# Fitting a minibinder to a DUF4325 protein

A tryptophan stands on a helix of our target, offering its broad indole ring to a partner. The target is a DUF4325 domain-containing protein from Methylocaldum. The site also includes a second tryptophan on a strand, a run of arginines and a phenylalanine near the N terminus.

Here is the target: MPFSPLCIALVRFAEPLTGTLETEAQAECLIDTLRGCSRRRVELDFTGLTDASCAFCDAFFRLAECELPETWLVPRRYDDLCPCFVHRLVSRLERMREKTWIRGCESFVSAADPGKRSSTA

And here is our starting design, an 88-residue minibinder: NDNSEEDKLSSAEMDYVSDNFFAALDALSDEKAKKEPNPEIIATLLEILTTKVAIFKSTSNKEKRKLYDRFKKLMAEAYRLQAEAAAQ

The predicted pose of the binder on its target:
Amino acid sequence: MPFSPLCIALVRFAEPLTGTLETEAQAECLIDTLRGCSRRRVELDFTGLTDASCAFCDAFFRLAECELPETWLVPRRYDDLCPCFVHRLVSRLERMREKTWIRGCESFVSAADPGKRSSTA
Amino acid sequence: NDNSEEDKLSSAEMDYVSDNFFAALDALSDEKAKKEPNPEIIATLLEILTTKVAIFKSTSNKEKRKLYDRFKKLMAEAYRLQAEAAAQ
């Protein structure tokens, strides 16, 4: 059982009538929200989405790499969505999570023992 | 043999460790922000974080398996301590 999980419904940022994540501006809003919550682990709830444009996805991942380098994003509730959309988005999330894992380790080691940097190169 | 295939952590086990490492970072921040932080919870969370780092730095599958078992025990202990604190 996870400790007090934070979950963000992606449909909040989508076009209201279609459930589609379409624009770079929508990606910017999502990034601002994620940055404002200051959490290291955030679940992304896909309920209610129908699709996401290339423009949205490219902007989101570009901004996330710069703005959320230490945030672990966990997709949830995407079973009913178009397989091509899900596969593309989840694969990019997995690649981003690999970088987040590395940065999380480095950040924790520095914060937990700041006076004890590696003495051997 | 320290690197036997039988001891290798699966992708699911590695994902479990990574996922709970980030959850533990958030839990540590939350506990430290309380009016009366519980030092046992903080200590257990720090051990969880340290154990994850040790798993990923290890070059021995057998050592990784032992550290993973310890990670699971620490997670269970953290849940127990949080439930105990919430009941008070």

The binder meets the target with its second, third and fourth helices. Each trial makes one or more changes to the best design so far, which we call the incumbent. Every structure and binding effect we discuss is computed, and none is measured.

## Trial 1: Gln82Leu

Gln82Leu is predicted to be severely damaging. The original glutamine, on binder helix 4, rests against target Phe3. Leucine might seem a natural partner for that ring, but the variant cannot be placed reliably on the target, so the contacts leave the loss unexplained.

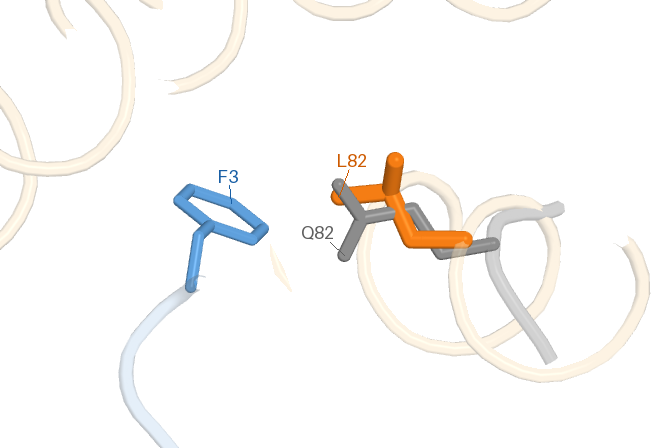
Gln82Leu beside target Phe3, overlaid on the earlier pose, with the old side chain gray, the new one orange and the target blue. Each close-up shows one of several predicted models, with close polar atoms joined by dashes; a bond that most other predictions lack is treated as absent in the text.

## Trial 2: Phe22Tyr + Ala27Leu

Phe22Tyr + Ala27Leu comes out far behind in the prediction. On binder helix 2, Phe22 nestles among target Arg40, Trp72, Thr100, Trp101 and Gly104, while Ala27 meets target Phe3. Both replacements are larger and may crowd their surroundings, though no dependable complex emerges to confirm it.

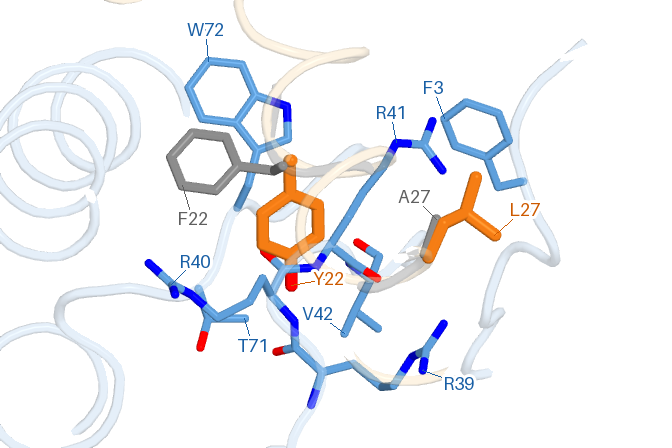
Phe22Tyr + Ala27Leu overlaid on the earlier pose, near target Phe3, Arg40 and Trp72.

## Trial 3: Phe22Asp

Phe22Asp is predicted to weaken binding greatly. The variant's placement is uncertain, but this time we have isolated binder position 22. A short, charged side chain probably cannot replace a ring lying against two target tryptophans, even with target Arg40 nearby.

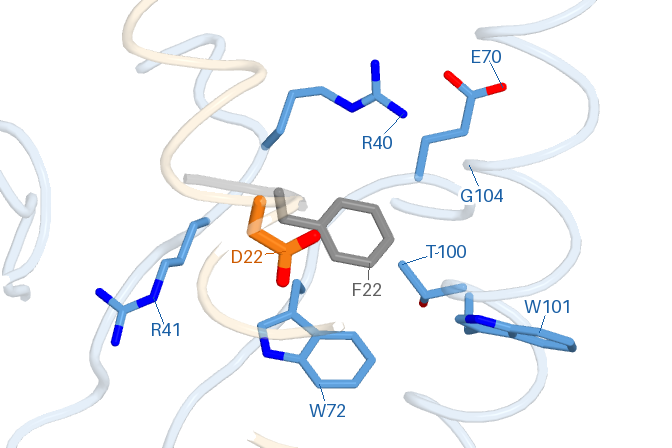
Phe22Asp overlaid on the earlier pose, among target Arg40, Trp72 and Trp101.

## Trial 4: Asp19Leu + Phe21Thr

Asp19Leu + Phe21Thr badly underperforms in silico. On binder helix 2, Asp19 forms a salt bridge with target Arg41 and a hydrogen bond to target Trp72, while Phe21 covers target Gly104, Cys105 and Phe108. Leucine cannot make those polar bonds, and threonine offers less surface. Either could explain why no convincing arrangement is found.

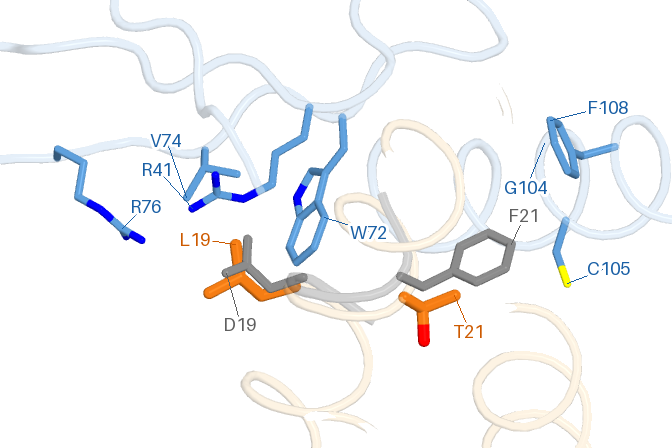
Asp19Leu + Phe21Thr with target Arg41, Trp72, Cys105 and Phe108.

## Trial 5: Asp69Asn + Tyr79Glu

Asp69Asn + Tyr79Glu is predicted to be tolerated, with no clear gain, so the incumbent stays. Both sit on binder helix 4, where position 69 has no lasting target contact before or after. Binder Tyr79 lies against target Met1 and Phe3 and hydrogen-bonds to the Met1 backbone. Glutamate touches target Pro2 instead, suggesting some freedom at this edge.

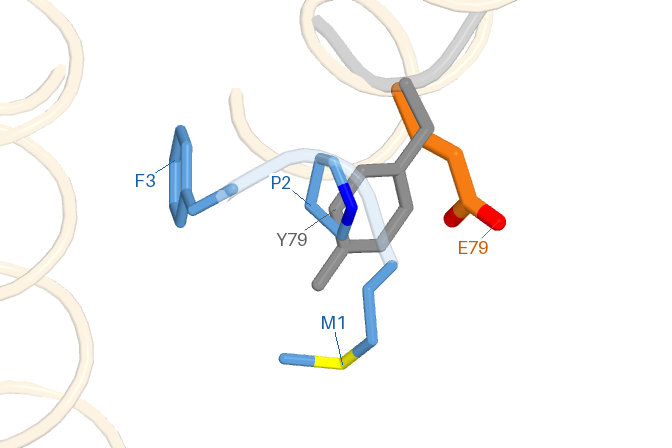
Tyr79Glu beside target Met1, Pro2 and Phe3.

## Trial 6: Phe21Trp + Phe22Tyr + Leu25Phe

With Phe21Trp + Phe22Tyr + Leu25Phe, the design falls far behind in the prediction. In the incumbent, both binder phenylalanines reach target Gly104, and binder Leu25 leans on target Arg40. Enlarging all three may overfill this face of helix 2, but the modelled complex is too uncertain to tell.

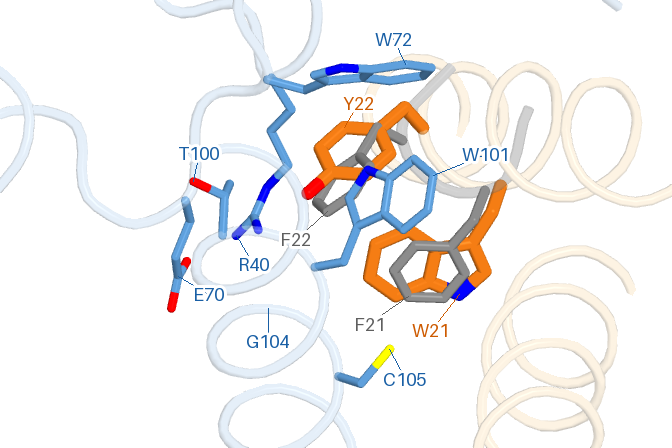
Phe21Trp + Phe22Tyr among target Arg40, Trp72, Trp101 and Gly104.

## Trial 7: Phe22Val + Leu25Phe + Gln82Phe

Phe22Val + Leu25Phe + Gln82Phe is predicted to be highly damaging. The binder gives up its ring beside target Trp72 and Trp101, and adds rings at positions that faced target Arg40 and Phe3. Without a trustworthy placement, we cannot divide the blame.

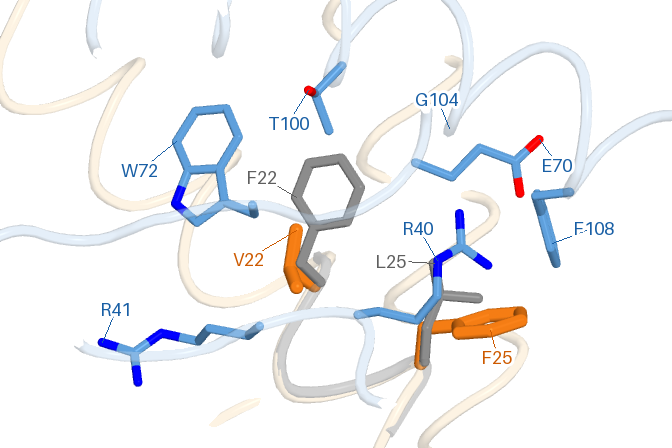
Phe22Val + Leu25Phe overlaid on the earlier pose, near target Arg40, Trp72 and Phe108.

## Trial 8: Asp19Leu + Phe22Asp

Asp19Leu + Phe22Asp underperforms by a wide margin in silico. Binder helix 2 loses the acid paired with target Arg41 and gains one where its ring met the target tryptophans. No clear binding mode remains, plausibly because charge and nonpolar surface are both misplaced.

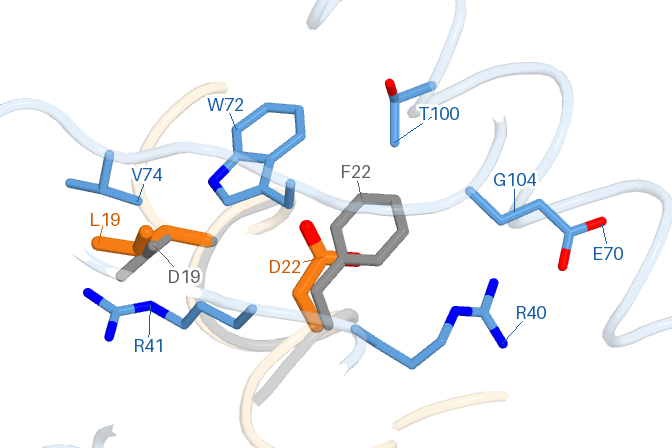
Asp19Leu + Phe22Asp overlaid on the earlier pose, near target Arg40, Arg41 and Trp72.

## Trial 9: Ser18Ala + Ala23Ser

Ser18Ala + Ala23Ser comes out ahead in the prediction and becomes the incumbent. On binder helix 2, Ser18 touched target Trp72; alanine keeps that contact and adds target Trp101, and its methyl group plausibly suits those rings better than a hydroxyl.

Binder Ala23 only grazed target Phe3 and Arg41, whereas serine rests on target Pro2 and hydrogen-bonds to the Phe3 backbone. Either change, or both, may supply the gain.

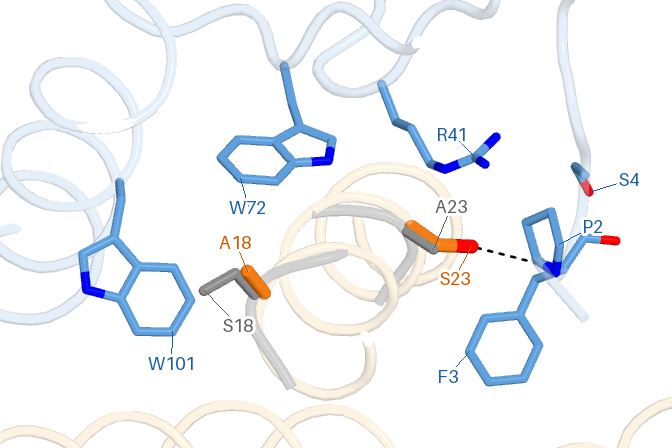
Ser18Ala + Ala23Ser with target Pro2, Phe3, Trp72 and Trp101.

## Trial 10: Asp15Met + Val53Thr + Phe56Gln

Asp15Met + Val53Thr + Phe56Gln is predicted to strengthen binding, and all three changes carry forward. Binder Asp15 paired with target Arg97 at the start, but by now has no stable partner. Methionine, flexible and nonpolar, reaches target Trp72.

On binder helix 3, position 53 shifts from target Phe108 and Val109 to Cys105. Binder Gln56 keeps the old ring's contact with target Trp101 and adds Cys105. Polar groups may suit this flank, though the individual contributions are unknown.

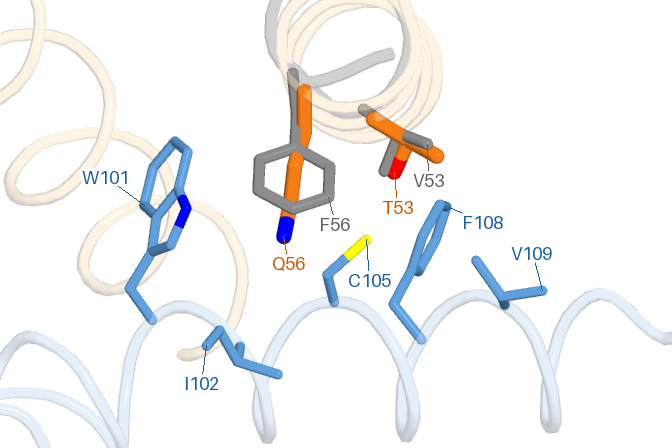
Val53Thr + Phe56Gln beside target Trp101, Cys105, Phe108 and Val109.

## Trial 11: Phe21Leu + Leu46Ser

Phe21Leu + Leu46Ser underperforms the incumbent in silico. Binder Phe21 lay on target Gly104, and binder Leu46, on helix 3, brushed target Phe108. Neither replacement holds a contact. Glycine leaves room that a flat ring can cover, perhaps better than leucine can.

Elsewhere, binder Gln56 and Lys57 pick up target Phe108, but binder Leu49 loses it. Binder Phe22 also leaves target Gly104, and binder Ser23 loses its hydrogen bond.

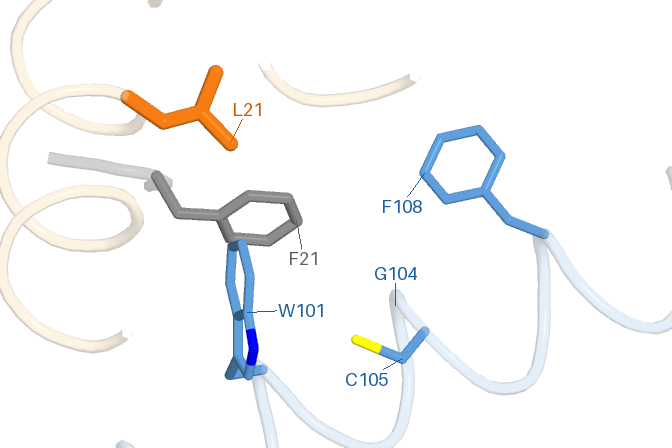
Phe21Leu beside target Trp101, Gly104, Cys105 and Phe108.

## Trial 12: Ala18Leu + Asp19Val

Ala18Leu + Asp19Val is predicted to weaken binding sharply. Leucine may be too large for the spot where binder Ala18 meets both target tryptophans, and valine cannot reproduce the aspartate's bonds to target Arg41 and Trp72. We infer this from the incumbent, since the variant does not dock convincingly.

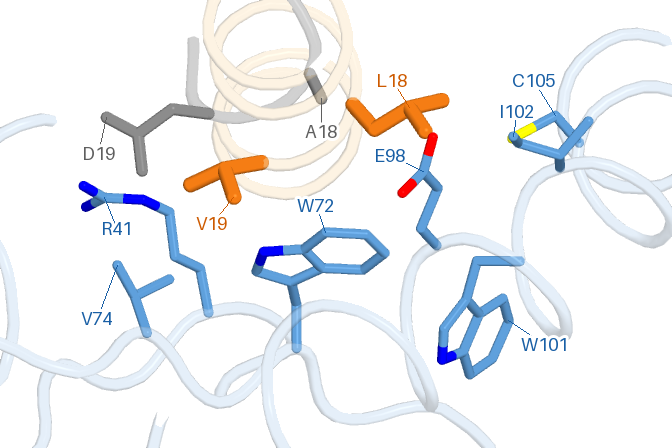
Ala18Leu + Asp19Val with target Arg41, Trp72 and Trp101.

## Trial 13: Asp19Ile + Phe22Tyr + Asp30Thr

Asp19Ile + Phe22Tyr + Asp30Thr lands far behind in the prediction. Binder helix 2 loses the acids that pair with target Arg41 and Arg39, while its ring at position 22 gains a hydroxyl. Poorer charge matching is a reasonable suspect, although the new geometry is unresolved.

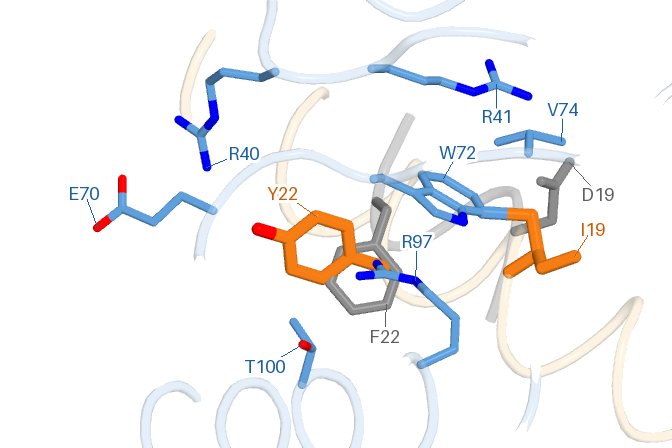
Asp19Ile + Phe22Tyr near target Arg40, Arg41 and Trp72.

## Trial 14: Leu25Trp + Met75Phe

Leu25Trp + Met75Phe is predicted to be very damaging. Binder Trp25 keeps the leucine's contact with target Arg40 and adds Gly104, Ser107 and Phe108. On binder helix 4, position 75 still meets target Phe3. However, binder Ser23 and Tyr79 lose their hydrogen bonds to the target's N-terminal backbone. The added bulk may disturb the fit more than the extra contact helps.

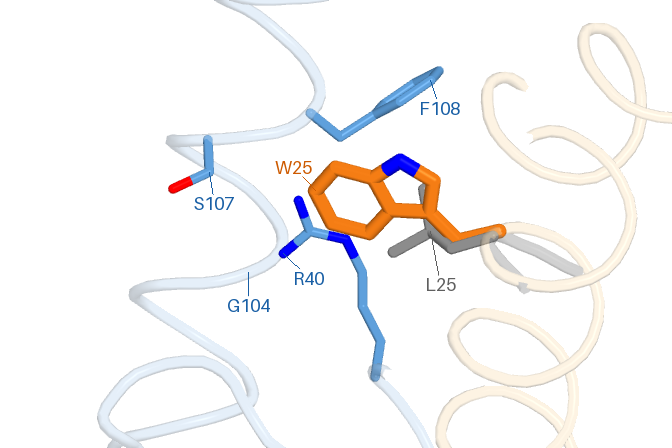
Leu25Trp with target Arg40, Gly104, Ser107 and Phe108.

## Trial 15: Asp19Gln + Phe22Ser + Lys52Ile

In silico, Asp19Gln + Phe22Ser + Lys52Ile underperforms heavily. Binder Gln19 touches target Trp72 but lacks the aspartate's salt bridge and hydrogen bond. Binder Ser22 meets target Arg40 and Arg41, abandoning both tryptophans. On binder helix 3, Lys52 lay against target Trp101 and bonded to its backbone, whereas isoleucine only skims it. Earlier trials make the helix 2 losses likely contributors.

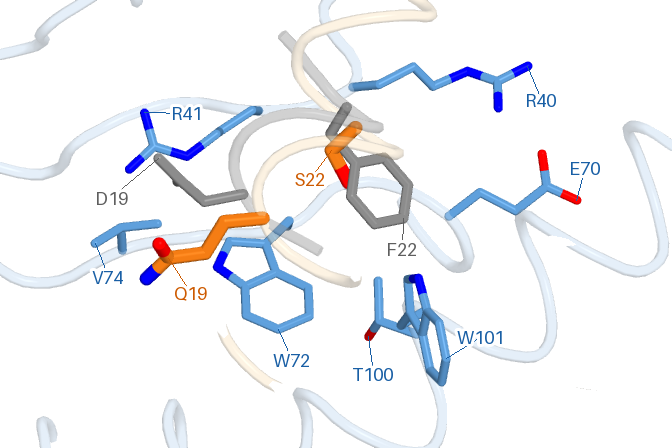
Asp19Gln + Phe22Ser among target Arg40, Arg41, Trp72 and Trp101.

## Trial 16: Phe22Leu + Leu25Phe

For Phe22Leu + Leu25Phe, the prediction is much weaker binding. Binder Leu22 retains target Arg40 and Trp72 but no longer reaches Thr100, Trp101 or Gly104. Binder Phe25 simply stays on target Arg40, and binder Asp19 loses its hydrogen bond to target Trp72. Being nonpolar seems insufficient at position 22, though the second change may share the blame.

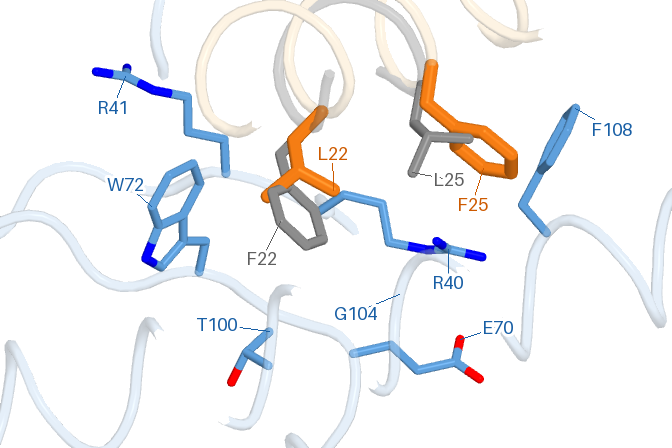
Phe22Leu + Leu25Phe with target Arg40, Trp72, Thr100 and Gly104.

## Trial 17: Met15His + Phe21Ile + Tyr79Trp

Met15His + Phe21Ile + Tyr79Trp comes out a long way behind in the prediction. Binder position 15 trades target Trp72 for a glancing touch on Glu94, and position 21 loses target Gly104. Binder Trp79 spans target Met1, Pro2 and Phe3 but lacks the tyrosine's hydrogen bond. Each change gives something up, so any could contribute.

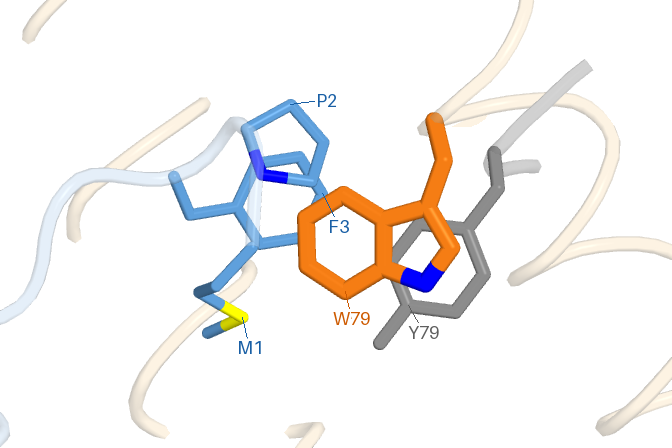
Tyr79Trp beside target Met1, Pro2 and Phe3.

## Trial 18: Asp26Thr + Leu49Arg + Ala78Ser

Asp26Thr + Leu49Arg + Ala78Ser is predicted to be strongly damaging. Binder Asp26 forms a salt bridge with target Arg39 and hydrogen-bonds to the backbone of Arg40 and Arg41, a role threonine is unlikely to fill. Binder Leu49 and Ala78 face target Phe108 and Phe3 respectively, where polar replacements may fit poorly. The variant's own contacts cannot be read reliably.

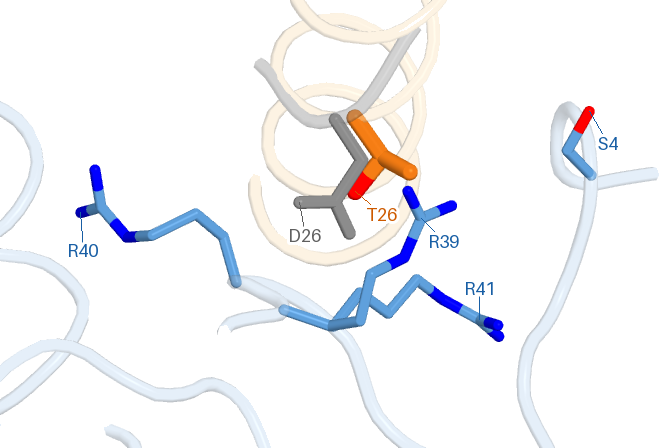
Asp26Thr overlaid on the earlier pose, beside target Arg39, Arg40 and Arg41.

## Trial 19: Lys52Ala

Lys52Ala is predicted to be advantageous and joins the incumbent. Alanine hardly reaches target Trp101, giving up the lysine's packing and backbone hydrogen bond. Binder Phe21, however, now settles against target Trp101 and Cys105, so removing the long lysine may let that ring fit more closely. The same contacts appeared with isoleucine in trial 15, where the other changes may have masked any benefit.

Binder Ser23 also moves from target Pro2 to Phe3, and both it and binder Tyr79 lose their hydrogen bonds to the target backbone.

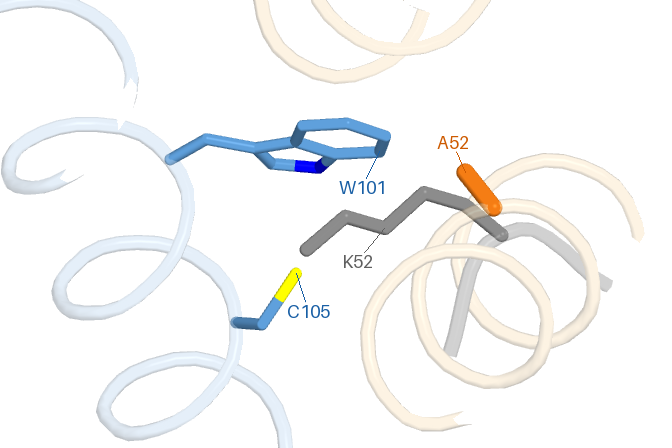
Lys52Ala beside target Trp101 and Cys105.

## The final design

The best design carries Asp15Met + Ser18Ala + Ala23Ser + Lys52Ala + Val53Thr + Phe56Gln. It far outperforms the start in silico, and its interface is modelled with confidence.

Its sequence is: NDNSEEDKLSSAEMMYVADNFFSALDALSDEKAKKEPNPEIIATLLEILTTATAIQKSTSNKEKRKLYDRFKKLMAEAYRLQAEAAAQ

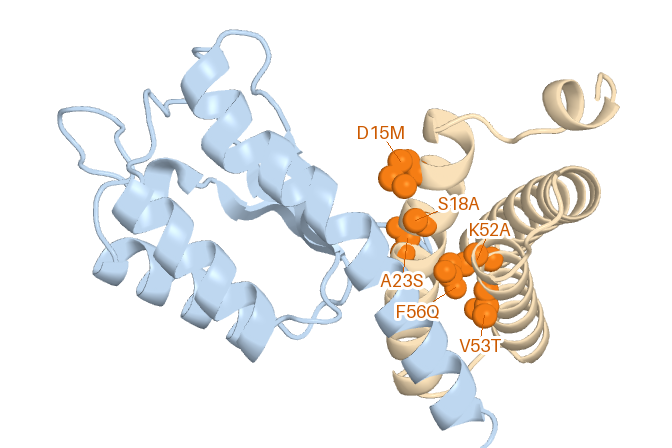
The final complex, with the target pale blue, the binder pale orange and side chains that differ from the start as orange spheres.

## What this target wants

The predictions favor a binder whose helix 2 carries the interface. Keep Phe22 against target Trp72 and Trp101, and Phe21 over target Gly104. Keep the acids too: Asp19 for target Arg41, and Asp26 and Asp30 for target Arg39. Every variant replacing one of these fares worse, although only position 22 is tested alone.

Around the target tryptophans, the predictions favor small side chains at binder positions 18 and 52, with only Ala52 shown to help by itself. Binder Met15, Thr53 and Gln56 are favored as a group. Farther out, binder Leu49 covers target Phe108, while binder Ser23, Leu45, Met75, Ala78 and Tyr79 surround target Phe3.

Avoid leucine at binder position 82, and be wary of aromatic bulk at position 25, which appears only in losing combinations. On this target, the predictions appear to reward a close fit and matched charges more than larger side chains.